Target, D-lyxose ketol-isomerase from a marine sediment metagenome (possibly one domain of it): MERKQLSKTKKEVIKIYKNSKMVFIEKEFETMELTDFGLGNLYNIGLGIIIYVNTERVCAKELALAPYQICPQRHLHPDIKGYAGKEETFRCRWGEVYLYISGPETKNIKAKISKRYKDRFTVFHEIILKPGEQYTLETNTWYWFQGGEQGAVLSEFSTYSYDEGDIFYDKKIKRIAVDN

Starting design, a 94-residue minibinder: GRLAEAREVLAMIASGKASAKEVAQSVMNEMYFIYQDGEISDEEGGSFARRIMAVAKDKSLSEEEKKKALYAIMQDIVAAMLRNDATGAPRPRR

In silico complex, binder last:
Amino acid sequence: MERKQLSKTKKEVIKIYKNSKMVFIEKEFETMELTDFGLGNLYNIGLGIIIYVNTERVCAKELALAPYQICPQRHLHPDIKGYAGKEETFRCRWGEVYLYISGPETKNIKAKISKRYKDRFTVFHEIILKPGEQYTLETNTWYWFQGGEQGAVLSEFSTYSYDEGDIFYDKKIKRIAVDN
Amino acid sequence: GRLAEAREVLAMIASGKASAKEVAQSVMNEMYFIYQDGEISDEEGGSFARRIMAVAKDKSLSEEEKKKALYAIMQDIVAAMLRNDATGAPRPRR
């Protein structure tokens, strides 16, 4: 990825956070994680992450998505015998989010996926989250989401978050930061 | 197949280039798909998941200690796959 494109995308993500009118401090922007999931296409597949807290019992994050930016399909801590899945809630703070989960396929979805990535998504039950709306993921649910036309700010509340436990549908995806 | 992919994960760990976090992610993901394909039992999958996460969570382990432990877990996963294939044992349905 070009350094100029990385800097431009970081500025756009910070602008998205600021549009939310939520209070952030400069250190949070300095330490914000920006991930392209290892795909090298940050502006289209990626997001910004600010972590408020991550303890054994609680994790709270604010996610920012540029317009139509995608968080790729994943499965957080799936339930396996004797290994409990993680509960997670998303709440839209600004803009809107197109959330897709396992279930009956929604006809004429709002999400926009480039043809080169279309085979990397398998769930299409649409839940649109507008500011103030939220959704709690059931265990053993595949999901992905996209920021709307203006982008989105999305709170994430969960039990302890270990990135190591995230299962991505696409094996080419890595949970890594492109900018520190 | 899954065996070749598992060996690629072992090679990636042995290269020394990945962080312990990246290694743990790769081992967990590879274990999960081995489990989903029915190559290890529900009990084996749960046990491996707990072992991987115990290493990932352990703040007393250095980067290199974590990588060594994760490599050993991935070797055990491969051994379980091969043992189950050799016995022809039915895989549990999910």
């Amino acid at each position: 990825m070009e350094r100029k494109q990385l800097s431009k995308t970081k500025k756009e993500v910070i602008k998205i956070y600021k549009n939310s009118k939520m209070v952030f401090i400069e250190k949070e922007f300095e330490t914000m994680e920006l991930t392209d999931f290892g795909l090298g296409n940050l502006y289209n597949i990626g997001l910004g992450i600010i972590i408020y807290v991550n303890t054994e019992r609680v994790c709270a994050k604010e996610l920012a998505l540029a317009p139509y930016q995608i968080c790729p399909q994943r499965h957080l801590h799936p339930d396996i015998k004797g290994y409990a899945g993680k509960e997670e809630t998303f709440r839209c703070r600004w803009g809107e989010v197109y959330l897709y989960i396992s279930g009956p396929e929604t006809k004429n979805i709002k999400a926009k996926i480039s043809k080169r990535y279309k085979d990397r998504f398998t769930v299409f039950h649409e839940i649109i989250l507008k500011p103030g709306e939220q959704y709690t993921l059931e265990t053993n649910t595949w999901y992905w989401f996209q920021g709307g036309e203006q982008g989105a700010v999305l709170s994430e509340f969960s039990t302890y978050s270990y990135d190591e436990g995230d299962i991505f549908y696409d094996k080419k995806i890595k949970r890594i930061a492109v900018d520190n | 197949g899954r065996l070749a992919e598992a060996r690629e994960v072992l090679a990636m760990i042995a290269s020394g280039k990945a962080s312990a976090k990246e290694v743990a992610q790769s081992v967990m993901n590879e274990m999960y798909f081995i489990y989903q394909d029915g190559e290890i039992s529900d009990e084996e999958g749960g046990s491996f998941a707990r072992r991987i996460m115990a290493v990932a969570k352990d703040k007393s382990l250095s980067e290199e200690e974590k990588k060594k432990a994760l490599y050993a877990i991935m070797q055990d996963i491969v051994a379980a796959m091969l043992r189950n294939d050799a016995t022809g044992a039915p895989r549990p349905r999910r």

The target site is mostly loop. One side runs from His75 to Tyr83, the other from Tyr160 to Ile176 and includes a short helix at Asp163 to Gly165; strand residues Asn140 and Trp142 complete it. All structures and outcomes here are computed, not measured. Each trial is compared with the reference, the best design so far. Edited residues belong to the binder, and the partners they contact belong to the target.

Trial 1 makes D42Y and R50K in helix 3. Asp42 rests against Lys81, while Arg50 hydrogen-bonds to the backbone of Lys81 and Gly82 and lies along Gly82 and Tyr83. The predicted effect is negative. Tyr42 adds contact with Ile80, but Lys50 keeps only Gly82. Lysine preserves the charge without arginine's flat, multi-donor tip, which may explain the loss, though neither edit is tested alone.

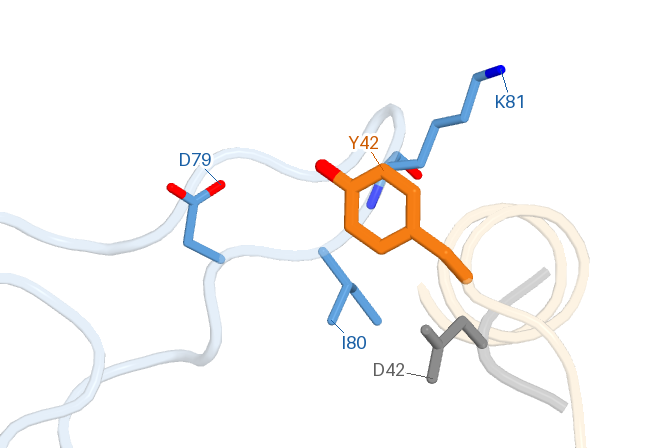
D42Y near target Asp79, Ile80 and Lys81, with the old side chain gray, the new one orange and target residues blue. The close-ups each come from a single predicted structure, whose polar contacts are dashed; the description keeps to bonds found in a majority of the models.

Trial 2 introduces N29S in helix 2, where Asn29 contacts Ile167 and hydrogen-bonds to the backbone of Asp166 and Phe168. This has a negative predicted effect. Ser29 only grazes Asp166 and Ile167, and is probably too short to replace the amide's interactions.

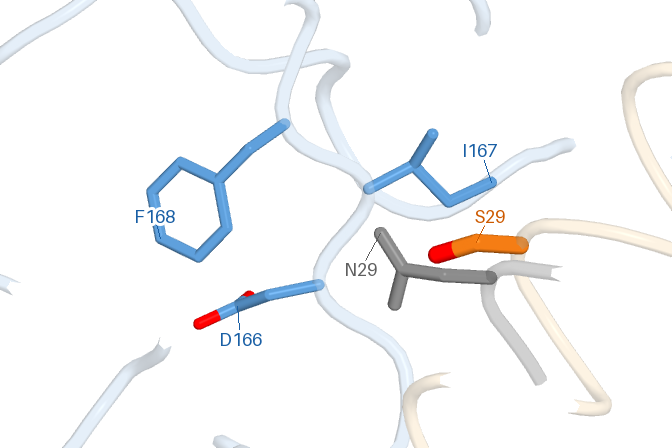
N29S with target Asp166, Ile167 and Phe168.

Trial 3 pairs E22I with F33V in helix 2. Glu22 touches Ile176, and Phe33 sits against Trp142 and Ile167. The pair is predicted to have a negative effect. Ile22 adds Lys174, but Val33 loses both partners and merely brushes Lys171. Removing the ring plausibly leaves hydrophobic surface uncovered.

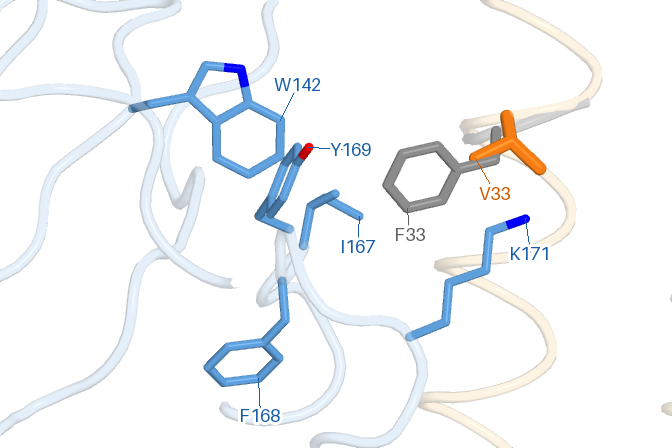
F33V with target Trp142, Ile167, Phe168, Tyr169 and Lys171.

Trial 4 combines M28H and Q36M in helix 2. Met28 lies against Tyr83 and Gly165; Gln36 has no consistent partner. The predicted effect is strongly positive, and both edits enter the reference. His28 hydrogen-bonds to Tyr83 and contacts Gly165 and Ile167, while Met36 lightly touches Asn140. A ring that can both cover surface and hydrogen-bond may suit this partly polar spot, but the credit cannot be divided between the edits.

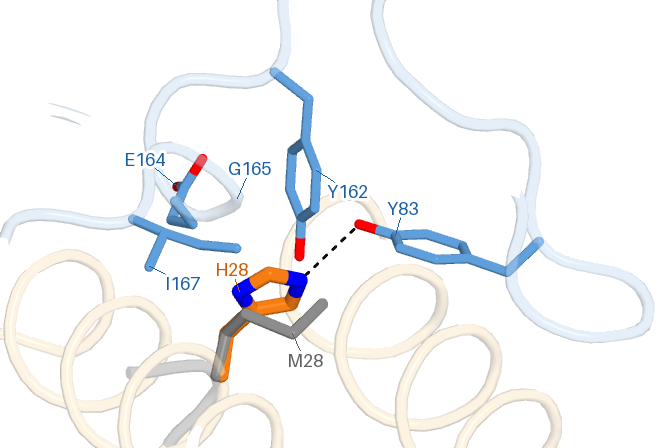
M28H with target Tyr83, Tyr162, Glu164, Gly165 and Ile167.

Trial 5 places G46I and I52W in helix 3. Gly46 is in faint contact with Ile80, Lys81 and Tyr83, as is Ile52 with Tyr162. A strongly negative effect is predicted. Ile46 now meets Ile80 and Lys81, and Trp52 meets Tyr162, Glu164 and Gly165. However, binder Lys21 and Gln25 lose their hydrogen bonds to the target's Arg175 backbone, suggesting that the added bulk shifts the fit.

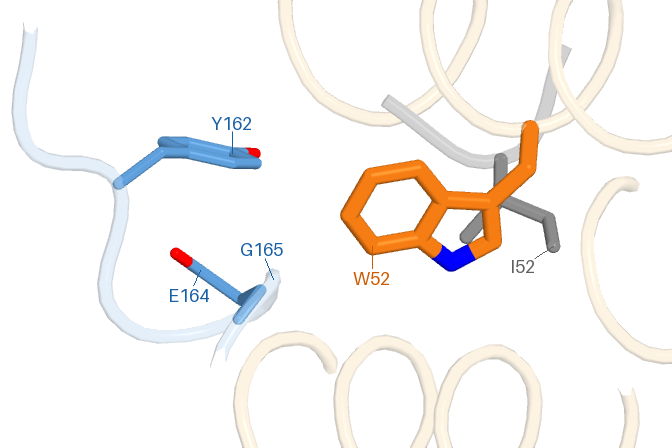
I52W with target Tyr162, Glu164 and Gly165.

Trial 6 makes F33Y and Y35W in helix 2, where Phe33 contacts Trp142 and Ile167, and Tyr35 contacts Ile80. The predicted effect is strongly negative. Trp35 adds Tyr83. Tyr33 keeps Ile167, reaches Lys171 and hydrogen-bonds to the Phe168 backbone, but leaves Trp142. Valine also loses Trp142, so that contact may matter, although both substitutions come with a second edit.

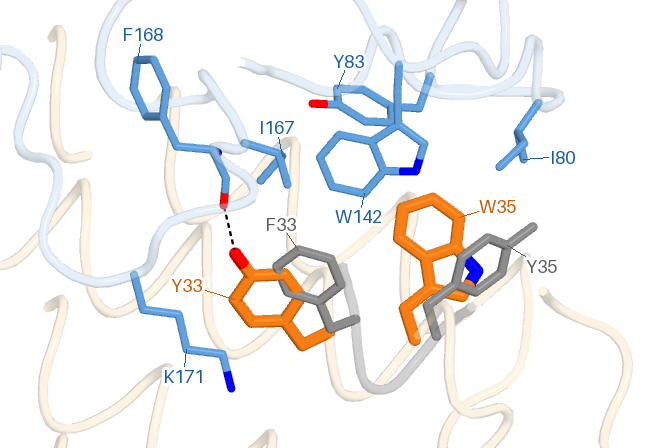
F33Y and Y35W with target Ile80, Tyr83, Trp142, Ile167, Phe168 and Lys171.

Trial 7 tests E5D in helix 1. In the reference, Glu5 has only marginal contact with Lys171. The effect is predicted to be positive, and Asp5 is carried forward. It forms a salt bridge with Lys171, as binder Glu30 now does too, and binder Ser26 hydrogen-bonds to target Lys174. The charge is unchanged, so the shorter side chain probably positions its carboxylate better.

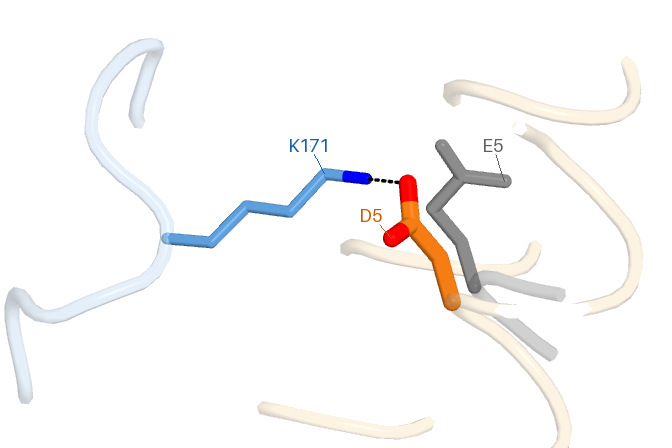
E5D with target Lys171.

Trial 8 brings Q25N and Y32Q to helix 2. Gln25 rests on Glu164, while Tyr32 hydrogen-bonds to His75 and nestles among His75, His77, Ile80 and Ile167. Together they have a strongly negative predicted effect. Asn25 gains backbone hydrogen bonds to Asp163, Glu164 and Asp166, but Gln32 retains only His77 and Ile167. The new bonds apparently cannot make up for a tyrosine that supplies both a broad ring and a hydroxyl.

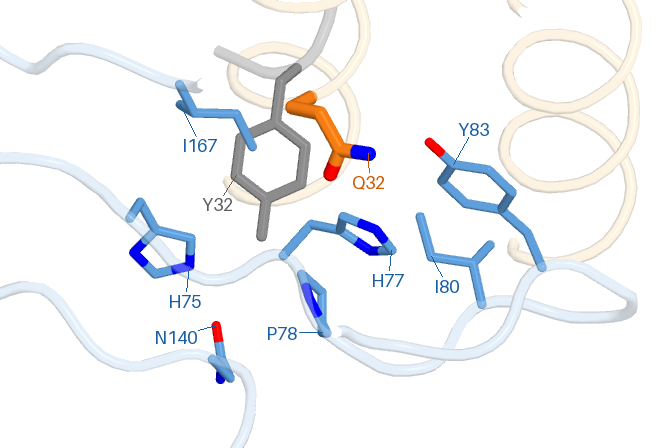
Y32Q with target His75, His77, Pro78, Ile80, Tyr83, Asn140 and Ile167.

Trial 9 makes E30R in helix 2, replacing a glutamate that forms a salt bridge with Lys171. Here the predicted effect is negative. Arg30 puts a positive charge near the lysine, probably turning attraction into repulsion, and binder Ser26 loses its bond to target Lys174.

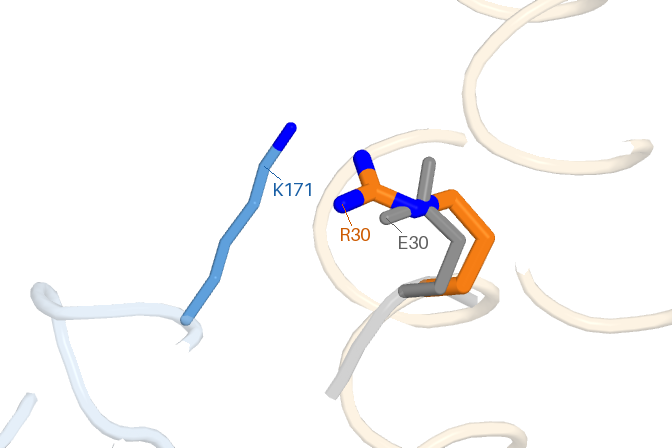
E30R with target Lys171.

Trial 10 combines K21H in helix 2 with R50H in helix 3. Lys21 lies against Asp163 and Glu164, forming a salt bridge with the former; Arg50 holds the loop from Lys81 to Tyr83. The prediction is a strongly negative effect. His21 hydrogen-bonds to Glu164 and the Arg175 backbone but loses the salt bridge, and His50 only skims Gly82 and Tyr83. Like Lys50, it lacks arginine's backbone bonds, so either edit could be responsible.

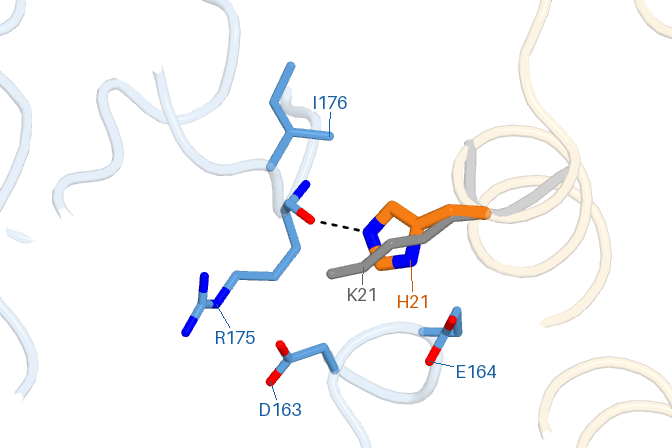
K21H with target Asp163, Glu164, Arg175 and Ile176.

Trial 11 introduces A56L in helix 3, where Ala56 fits against Tyr162 and Glu164. This edit alone has a strongly negative predicted effect. Leu56 keeps Glu164 and loses Tyr162. The helix probably passes too close to the target here to accommodate a larger, branched side chain.

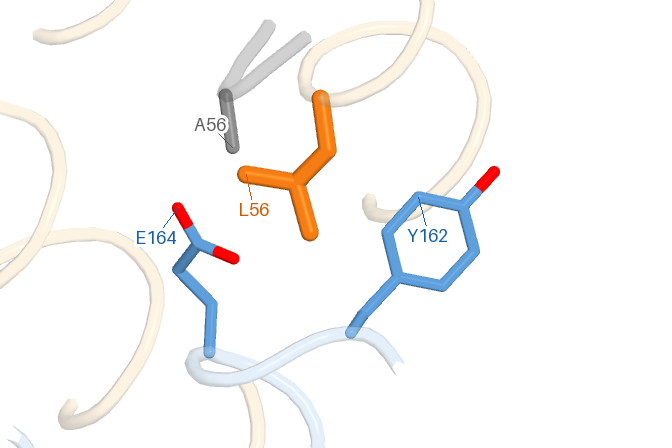
A56L with target Tyr162 and Glu164.

Trial 12 makes R2Q and A14K in helix 1. Neither Arg2 nor Ala14 has a lasting target contact in the reference. The predicted effect is positive, and the reference takes on both edits. Gln2 hydrogen-bonds to Lys171, which plausibly prefers a neutral acceptor to another positive charge. Lys14 still has no regular partner, so the contacts reveal nothing about its contribution.

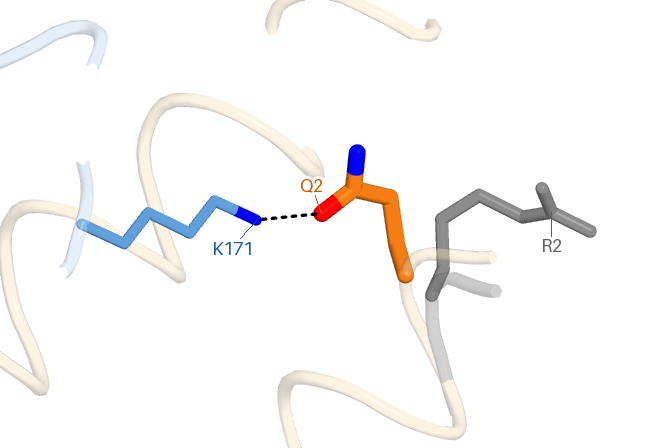
R2Q with target Lys171.

Trial 13 pairs N29K in helix 2 with M53L in helix 3. Asn29 contacts Ile167 and bonds to the Phe168 backbone; Met53 covers Tyr83 and Tyr162 and hydrogen-bonds to Tyr162 through its backbone. The effect is predicted to be strongly negative. Lys29 bonds to the backbone of Phe168 and Asp170 but trades Ile167 for Lys171. Leu53 keeps both tyrosines and adds Glu164, yet loses the hydrogen bond. Binder Met36 also leaves target Trp142, which suggests a wider disturbance of the fit.

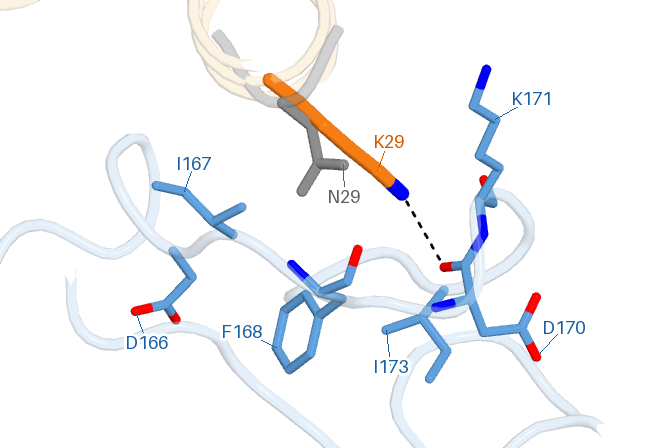
N29K with target Asp166, Ile167, Phe168, Asp170, Lys171 and Ile173.

Trial 14 tests Q25S in helix 2 and D42N in helix 3. Gln25 spans Glu164 and Lys174, whereas Asp42 lightly touches Ile80 and Lys81. A strongly negative predicted effect follows. Asn42 gains a hydrogen bond to the Lys81 backbone, but Ser25 scarcely reaches Glu164. Both designs that shorten residue 25 fare poorly, hinting that its length matters, though neither isolates the edit.

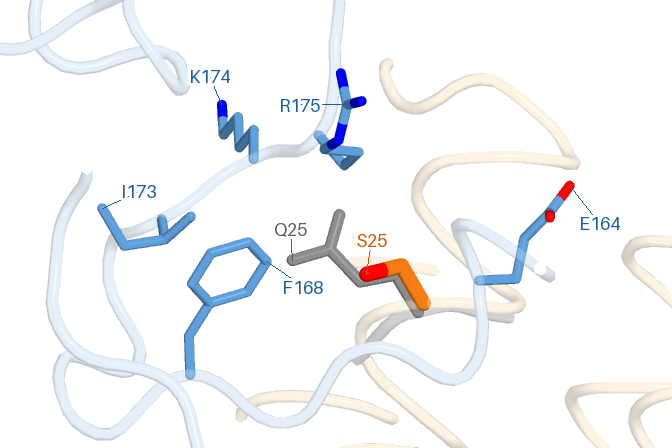
Q25S with target Glu164, Phe168, Ile173, Lys174 and Arg175.

Trial 15 makes N29I and M36L in helix 2. Asn29 engages Ile167 and the Phe168 backbone, and Met36 rests on Trp142. The predicted effect is strongly negative. Ile29, whose side chain cannot hydrogen-bond, contacts Lys171 instead, and Leu36 largely withdraws from Trp142. Serine, lysine and isoleucine all give up close contact with Ile167, suggesting that asparagine has the size and polarity this position needs.

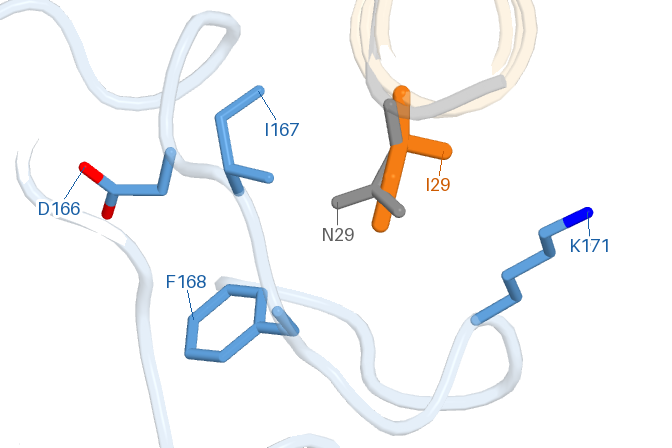
N29I with target Asp166, Ile167, Phe168 and Lys171.

The best design overall comes from trial 12 and carries R2Q, E5D, A14K, M28H and Q36M. Its interface is modelled with confidence, and its predicted binding is far better than that of the start.

Final design: GQLADAREVLAMIKSGKASAKEVAQSVHNEMYFIYMDGEISDEEGGSFARRIMAVAKDKSLSEEEKKKALYAIMQDIVAAMLRNDATGAPRPRR

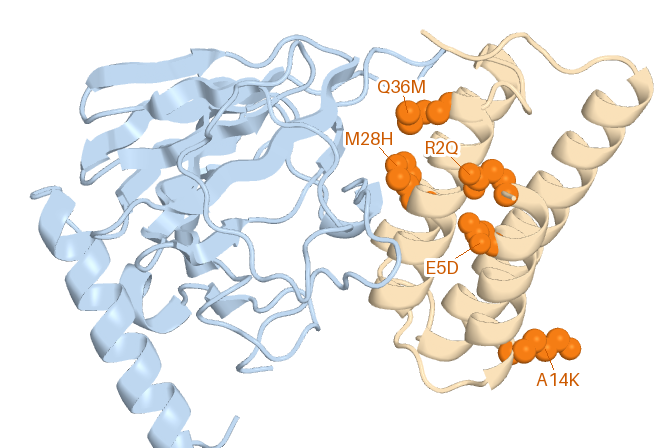
The whole final complex, with the target pale blue, the binder pale orange and side chains that differ from the start as orange spheres.

Against this target, the predictions favor a binder whose helix 2 supplies the core of the interface. Binder His28 lies against target Tyr83, Gly165 and Ile167, although its earlier hydrogen bond is absent from the final model. A compact amide at binder position 29 meets Ile167 and the Phe168 backbone, tyrosine at 32 fits by His75 and His77, and phenylalanine at 33 and methionine at 36 cover Trp142.

Around this core, the predictions favor complementary charges and hydrogen bonds. Target Lys171 is best met by binder Gln2, Asp5 and Glu30, target Asp163 by binder Lys21, and the target's Lys81 and Gly82 backbone by binder Arg50. Binder Gln25 reaches target Glu164 and Lys174, while binder Met53 and a small Ala56 fit against target Tyr162. Single edits argue against a positive charge at binder position 30, a shorter side chain at 29 and bulk at 56. Paired edits argue, less directly, against replacing the rings at 32 and 33, shortening 25, giving up Arg50 or enlarging 46 and 52 together.